# Designing a minibinder against an arginine repressor

The target is an arginine repressor from an unclassified Armatimonadota bacterium, and the sequence may cover only one domain of it.

Target sequence: MAILSEQRREVIRRLLASGQVKAQDDLVRMLKAQGYSATQSSISRDLRSLGAVRQNGRYVLPSRVSLPLGLDRSCVVAILPAGPHMLVVRTTIGSATRLALEVDNQGWEEVVGTVAGDDTIFIATPDAGAQTVLMKRLLPGVDRG

The site spans the target's strand residues V112 to A116 and F122, with loops carrying H85, D118 and D119. The binder has 63 residues and meets this surface with an N-terminal loop and two helices.

Starting binder: MSIYRVDLDDPEARRIMMEAIREFLEAFDELYAEASPERRRRFIRILRLMLELRAELRRREAQ

In silico complex, binder last:
Amino acid sequence: MAILSEQRREVIRRLLASGQVKAQDDLVRMLKAQGYSATQSSISRDLRSLGAVRQNGRYVLPSRVSLPLGLDRSCVVAILPAGPHMLVVRTTIGSATRLALEVDNQGWEEVVGTVAGDDTIFIATPDAGAQTVLMKRLLPGVDRG
Amino acid sequence: MSIYRVDLDDPEARRIMMEAIREFLEAFDELYAEASPERRRRFIRILRLMLELRAELRRREAQ
Repeated sequence: MAILSEQRREVIRRLLASGQVKAQDDLVRMLKAQGYSATQSSISRDLRSLGAVRQNGRYVLPSRVSLPLGLDRSCVVAILPAGPHMLVVRTTIGSATRLALEVDNQGWEEVVGTVAGDDTIFIATPDAGAQTVLMKRLLPGVDRG
Repeated sequence: MSIYRVDLDDPEARRIMMEAIREFLEAFDELYAEASPERRRRFIRILRLMLELRAELRRREAQ
């Protein structure tokens, strides 16, 4: 069954959105099961072309807006603990959602979850010790994590 | 855009997020009182999101 390259990439997009792709071999198997020609090398090229990244042990597609790979802490205005499990991070207006995504993308064990508004991020931490580590990572001008 | 991210399939993440929400709610009056009127409206949107997340966490615990 002849399948156009565009159709294969569209299927890849749907499979990545399902959250079930942990390795490239998973994707190769899933595509072959649906009748697509797939090798690890062709899938690797497709993933690079689509801009797929590895997050939380699986492959995902970034939003239509290109996501930065780093962590831009320059938007942080203040960091305030609100208990051993809740860290409040104030940001410049409009930066909170972007910073929260960047924080989540780091994969730090100190970050259990995030809730972002327009100028404030609320970060859930496992305990006060983890929270202290996280505060040091988020302070502007700290070159060593 | 107001969003949240937490691994809702991880019971420990759910437990910790519930504790974090409790701590947020305990701090809310002070955060709100010290905020400018513009920031107060933003905090209300976050409060709604936190309550929605709490409801979702409770549904997952009932499963």

Every structure and binding outcome here is a computer prediction, not a measurement. Each mutant is built on the running best and compared with it. Mutations always refer to the binder.

## The helices against the target's strands

What does M17R+R39K+L49V do to the starting design?

Result: Predicted binding is greatly reduced, and the model cannot place the binder reliably. Binder M17 lay against target G113 and A124, an uncharged patch that may suit arginine poorly. In helix 2, R39 formed a salt bridge with target D119 and L49 covered target V115, so any of the three mutations could be responsible.

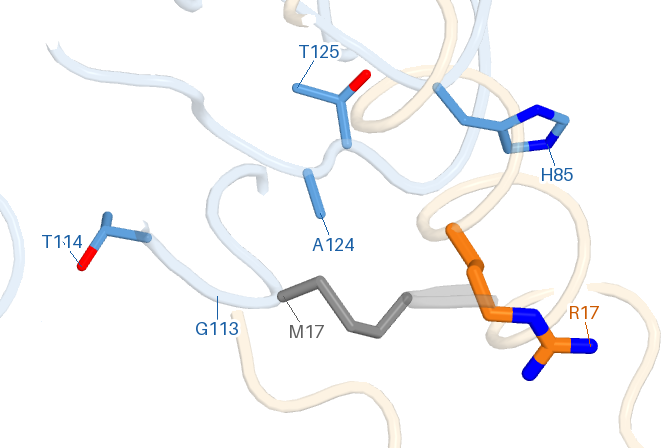
M17R overlaid on the earlier pose near target G113 and A124, with the old side chain gray, the new one orange and target residues blue. In every panel, a dashed line is a polar contact in that particular model; the description keeps to bonds found in a majority of the models.

How does I3G+E23D+F24L fare?

Result: Predicted binding is improved. Binder G3 gives up contact with target T97 but keeps its backbone hydrogen bond to target A116, which needs no side chain. In helix 1, the shorter D23 retains a hydrogen bond to the backbone of target H85, while L24 reaches target M86 as well as F122. Binder I46 also gains contact with target V115 and A116. The helices may sit more snugly, though no mutation earns the credit alone. All three carry forward in the new running best.

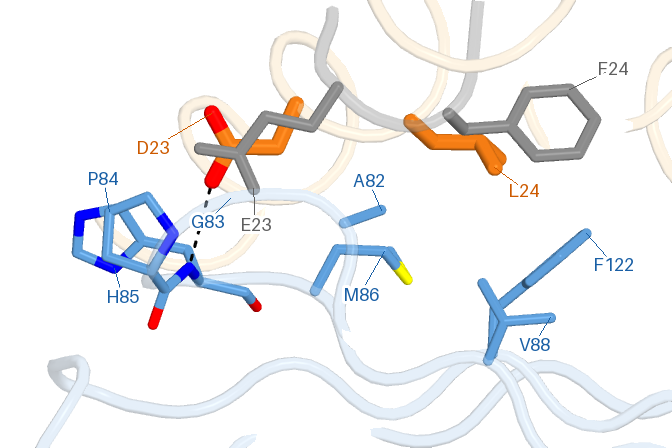
E23D and F24L beside target G83, H85, M86 and F122.

What happens with D9E+E19L+R42G?

Result: This combination is expected to hurt binding. Binder E9, in the loop, makes new hydrogen bonds to target Q24 and Q40, and L19 rests on target H85 as E19 did. In helix 2, however, G42 loses the arginine's salt bridge to target D119 and its packing against I93 and D118. That loss plausibly outweighs the additions.

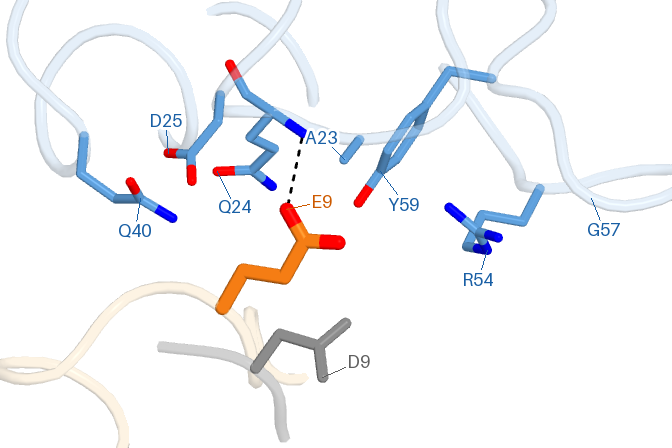
D9E near target A23, Q24 and Q40.

Where does I16L+L24Y+R45Y lead?

Result: Predicted binding falls steeply, with no trustworthy pose. Binder I16 fitted against target V112 and P126, L24 against target M86 and F122, and R45 paired with target D118. Tyrosine removes that charge pair at 45 and adds bulk and a hydroxyl at 24, either of which could be costly.

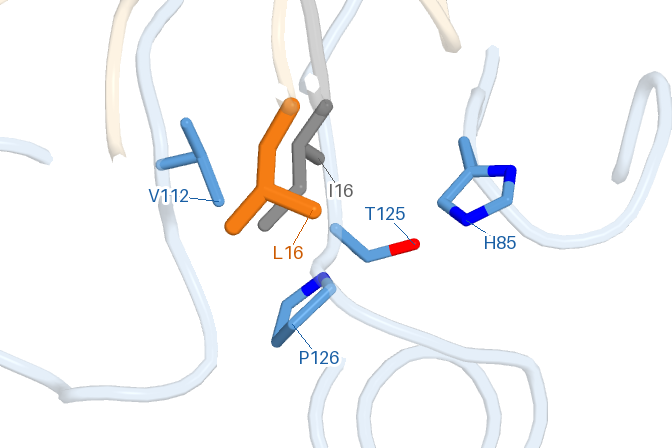
I16L near target V112 and P126.

And V6L+A20I+L31I?

Result: The model predicts much weaker binding and leaves the binder's position uncertain. Binder V6 and L31 only grazed the target, whereas A20 in helix 1 nestled among target H85, M86 and A124. Crowding from a branched isoleucine there is a reasonable guess.

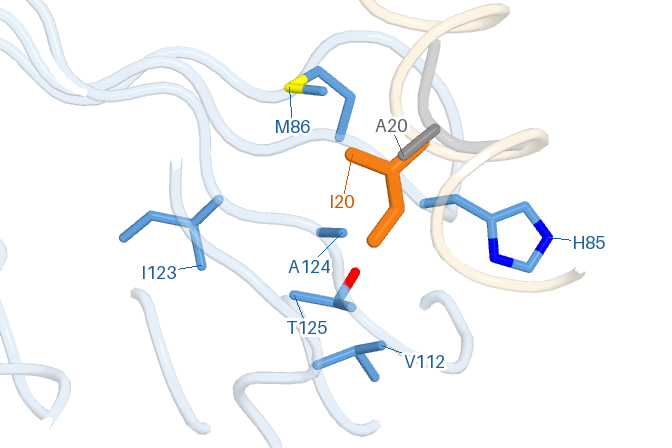
A20I overlaid on the earlier pose, among target H85, M86 and A124.

## The acidic loop and the strand edge

What is the effect of M17Y+R42M?

Result: Predicted binding is sharply reduced, and no dependable complex emerges. Methionine at 42 cannot replace the salt bridge to target D119. At 17, a rigid ring may fit target G113 and A124 less well than flexible methionine. Both positions have appeared in other unfavorable mutants, but never alone.

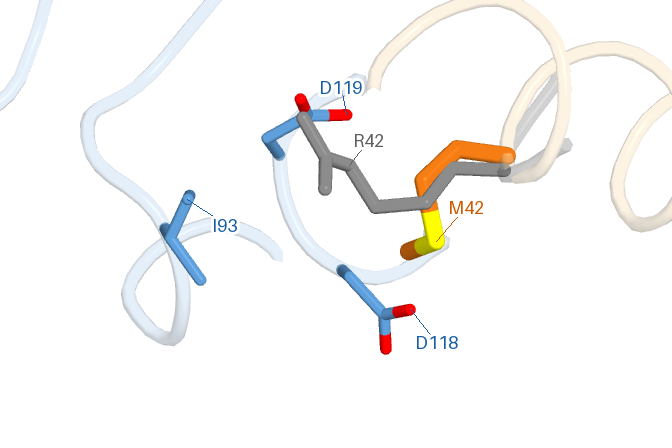
R42M overlaid on the earlier pose, beside target I93, D118 and D119.

How does the model judge R5Q+D9N+R45W?

Result: It expects a large loss of binding and cannot settle on a pose. Binder R5 paired with target D104 while its backbone bonded to target T114, and R45 paired with target D118. Both replacements are neutral, so lost charge attraction is a likely cause. Binder D9 had no lasting contact.

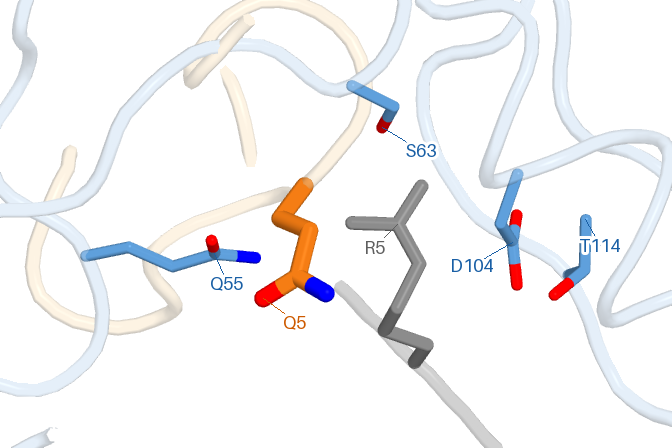
R5Q overlaid on the earlier pose, near target D104 and T114.

What comes of R39I+F43K+R45K in helix 2?

Result: These mutations are expected to hurt binding badly. Binder K43 gains a salt bridge to target D119 and a hydrogen bond to T120, where F43 had no steady partner. But I39 and K45 let go of target D119 and D118 respectively, and binder R42 loses its packing. Positive charge alone seems insufficient here, and arginine's reach and broad tip may matter.

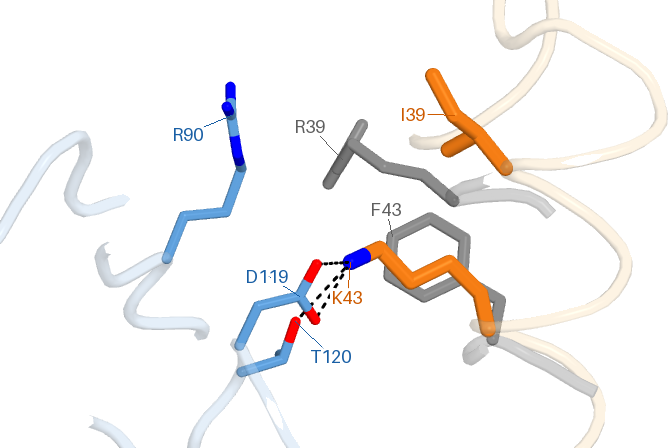
F43K and R39I near target R90, D119 and T120.

What about D7E+F43H?

Result: Predicted binding drops a long way. Binder D7 brushed target Q55 and N56, and E7 brushes V112 instead. Binder H43 only skims target F122, and R42 stops packing against target D118. These small shifts do not explain so large a drop.

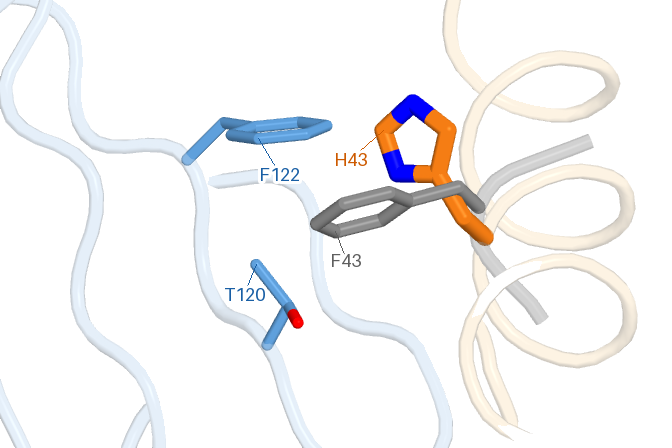
F43H beside target T120 and F122.

## The binder's loop and its neighbors

How does Y4F+I21Q compare?

Result: Predicted binding is far weaker, and the binder has no reliable placement. Binder Y4 leaned on target V115, and phenylalanine keeps that ring while dropping the hydroxyl. I21 in helix 1 lightly touched target M86. A polar glutamine might disturb the nonpolar face of the helix, but the contacts leave the cause open.

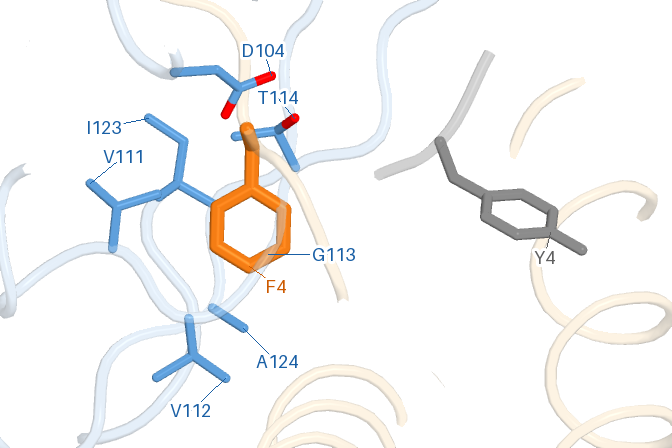
Y4F overlaid on the earlier pose, near target V112, G113 and T114.

What does L8F+R39K bring?

Result: A large reduction in predicted binding, with no credible pose. Binder L8 made no steady target contact, while R39 bridged to target D119 despite lying close to the positive target R90. Lysine may handle that mixed environment less well, although the bulkier F8 could also disturb the binder's own loop.

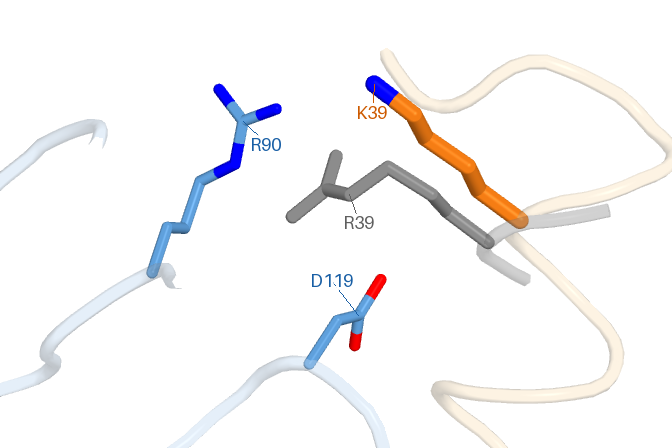
R39K overlaid on the earlier pose, near target R90 and D119.

How does Y4T+D23S turn out?

Result: The pair is expected to hurt binding severely. Binder T4 still contacts target V115, with a much smaller side chain. S23 loses the hydrogen bond to the backbone of target H85 and only grazes A82, G83 and M86. Both glutamate and aspartate made that bond, suggesting that this target loop suits a carboxylate.

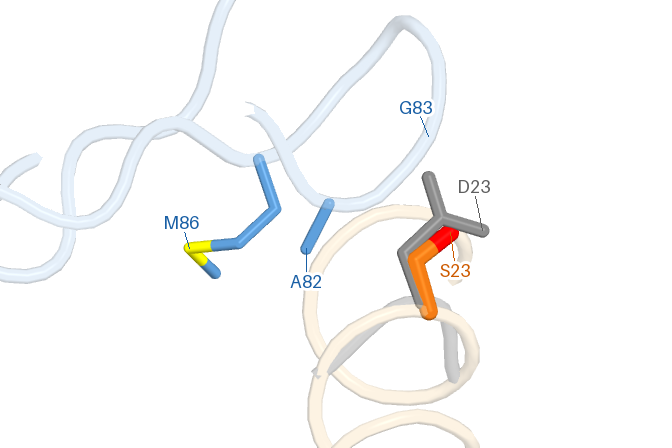
D23S near target A82, G83 and M86, with the old binder overlaid on the new pose.

What follows from D7K+L53W?

Result: Predicted binding is heavily reduced, and the binder shifts. Its K7 sits near the like charge of target R48. W53 in helix 2 presses on target T114 and V115, where leucine hardly reached V115. Meanwhile, binder G3 and R5 lose their backbone bonds to target A116 and T114, and R5 loses its salt bridge to target D104. The new packing probably cannot make up for those anchors.

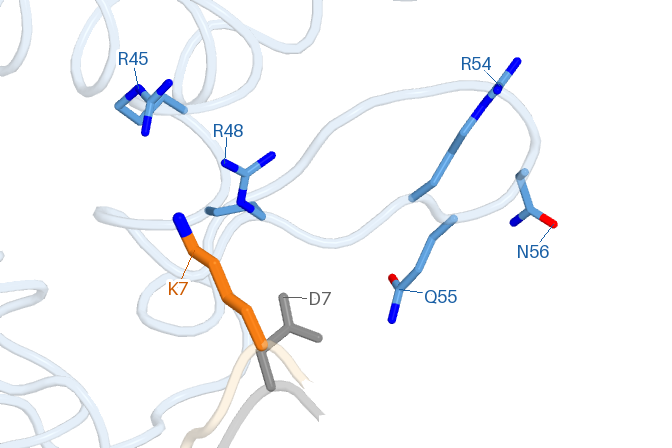
D7K near target R48, Q55 and N56.

And D7E+L53Q at the same positions?

Result: Much poorer binding is predicted, with the pose unresolved. Binder D7 had only glancing contact with target Q55 and N56, as did L53 with target V115. Those contacts offer little explanation, and the two residues may instead support the binder's own shape.

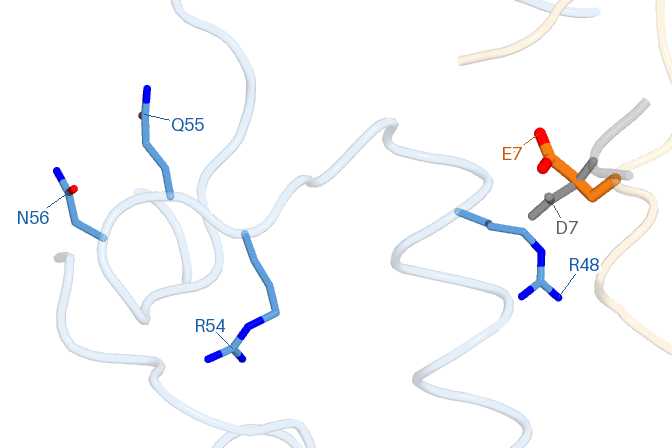
D7E near target R48, Q55 and N56.

## The patch around target V115 and F122

What does I46A+E52R do in helix 2?

Result: It is expected to help binding. Binder I46 touched target V115, A116, G117, T120 and F122, whereas A46 keeps only F122. Position 52 has no stable target contact before or after. In this design, binder F43 packs against target T120 and F122, so alanine may let the helix settle differently. The added positive charge could also contribute. Both mutations join the running best.

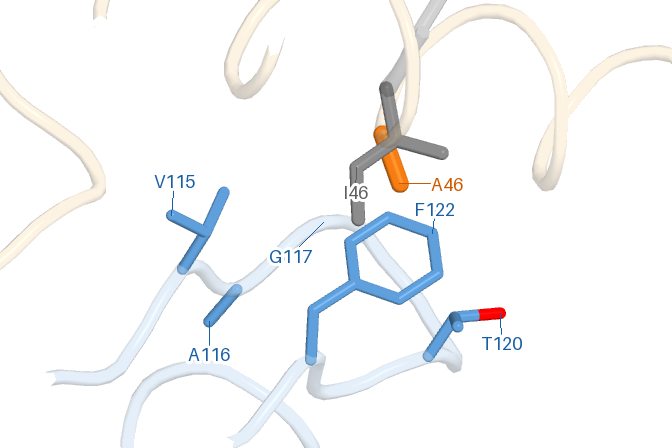
I46A beside target V115, A116, G117, T120 and F122.

How does V6L+I16V+M50A perform?

Result: Predicted binding is strongly reduced, and the model finds no convincing arrangement. Binder V6 rested on target G113, I16 on target V112 and P126, and M50 on target V115 and F122. Shrinking the latter two probably leaves nonpolar surface uncovered, while leucine at 6 may crowd the strand.

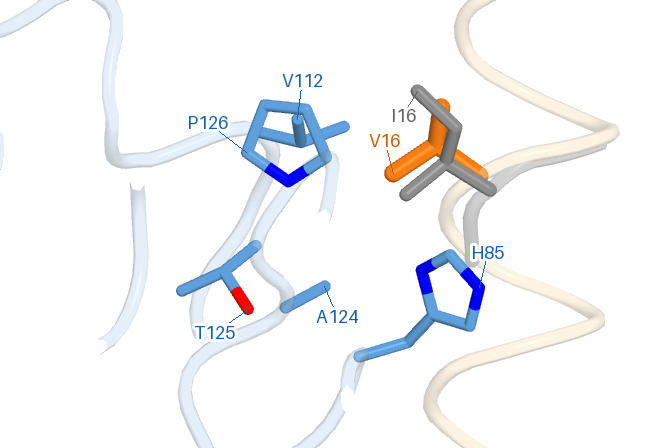
I16V overlaid on the earlier pose, near target V112 and P126.

## What this target wants

The best design overall carries I3G+E23D+F24L+I46A+E52R. Its predicted binding is greatly improved over the start, and its interface is modelled with confidence.

Final binder: MSGYRVDLDDPEARRIMMEAIRDLLEAFDELYAEASPERRRRFIRALRLMLRLRAELRRREAQ

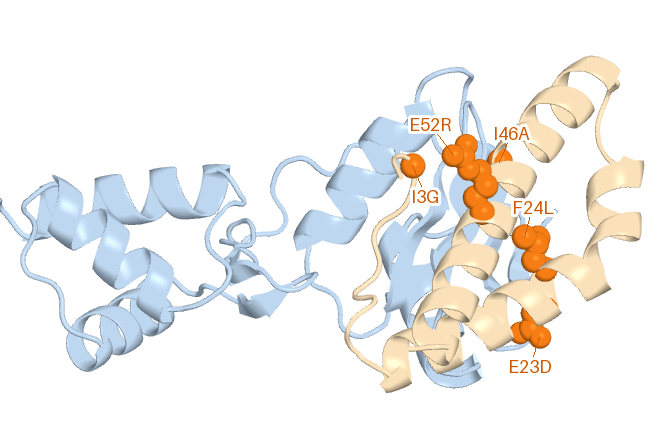
The final complex, with the target pale blue, the binder pale orange and side chains that differ from the start as orange spheres.

Because mutations always came in groups, the preferences at individual positions are inferences. The predictions favor a binder loop that holds the target's strand through backbone bonds, from G3 to target A116 and from R5 to target T114. R5 also supplies a positive charge for target D104, and Y4 covers target V115.

In the center, they favor nonpolar side chains of the right size: binder I16 on target V112 and P126, M17 on target G113 and A124, and L24, F43 and M50 around target F122. Alanine suits binder positions 20 and 46. At the edges, they favor a carboxylate at binder 23 for the backbone of target H85, and arginines at binder 39, 42 and 45 for target D118 and D119.

The predictions argue against replacing those arginines, even with lysine, against adding bulk or charge at binder 17, 20 or 24, and against trading the loop's backbone bonds for extra packing. More contact does not by itself mean better predicted binding.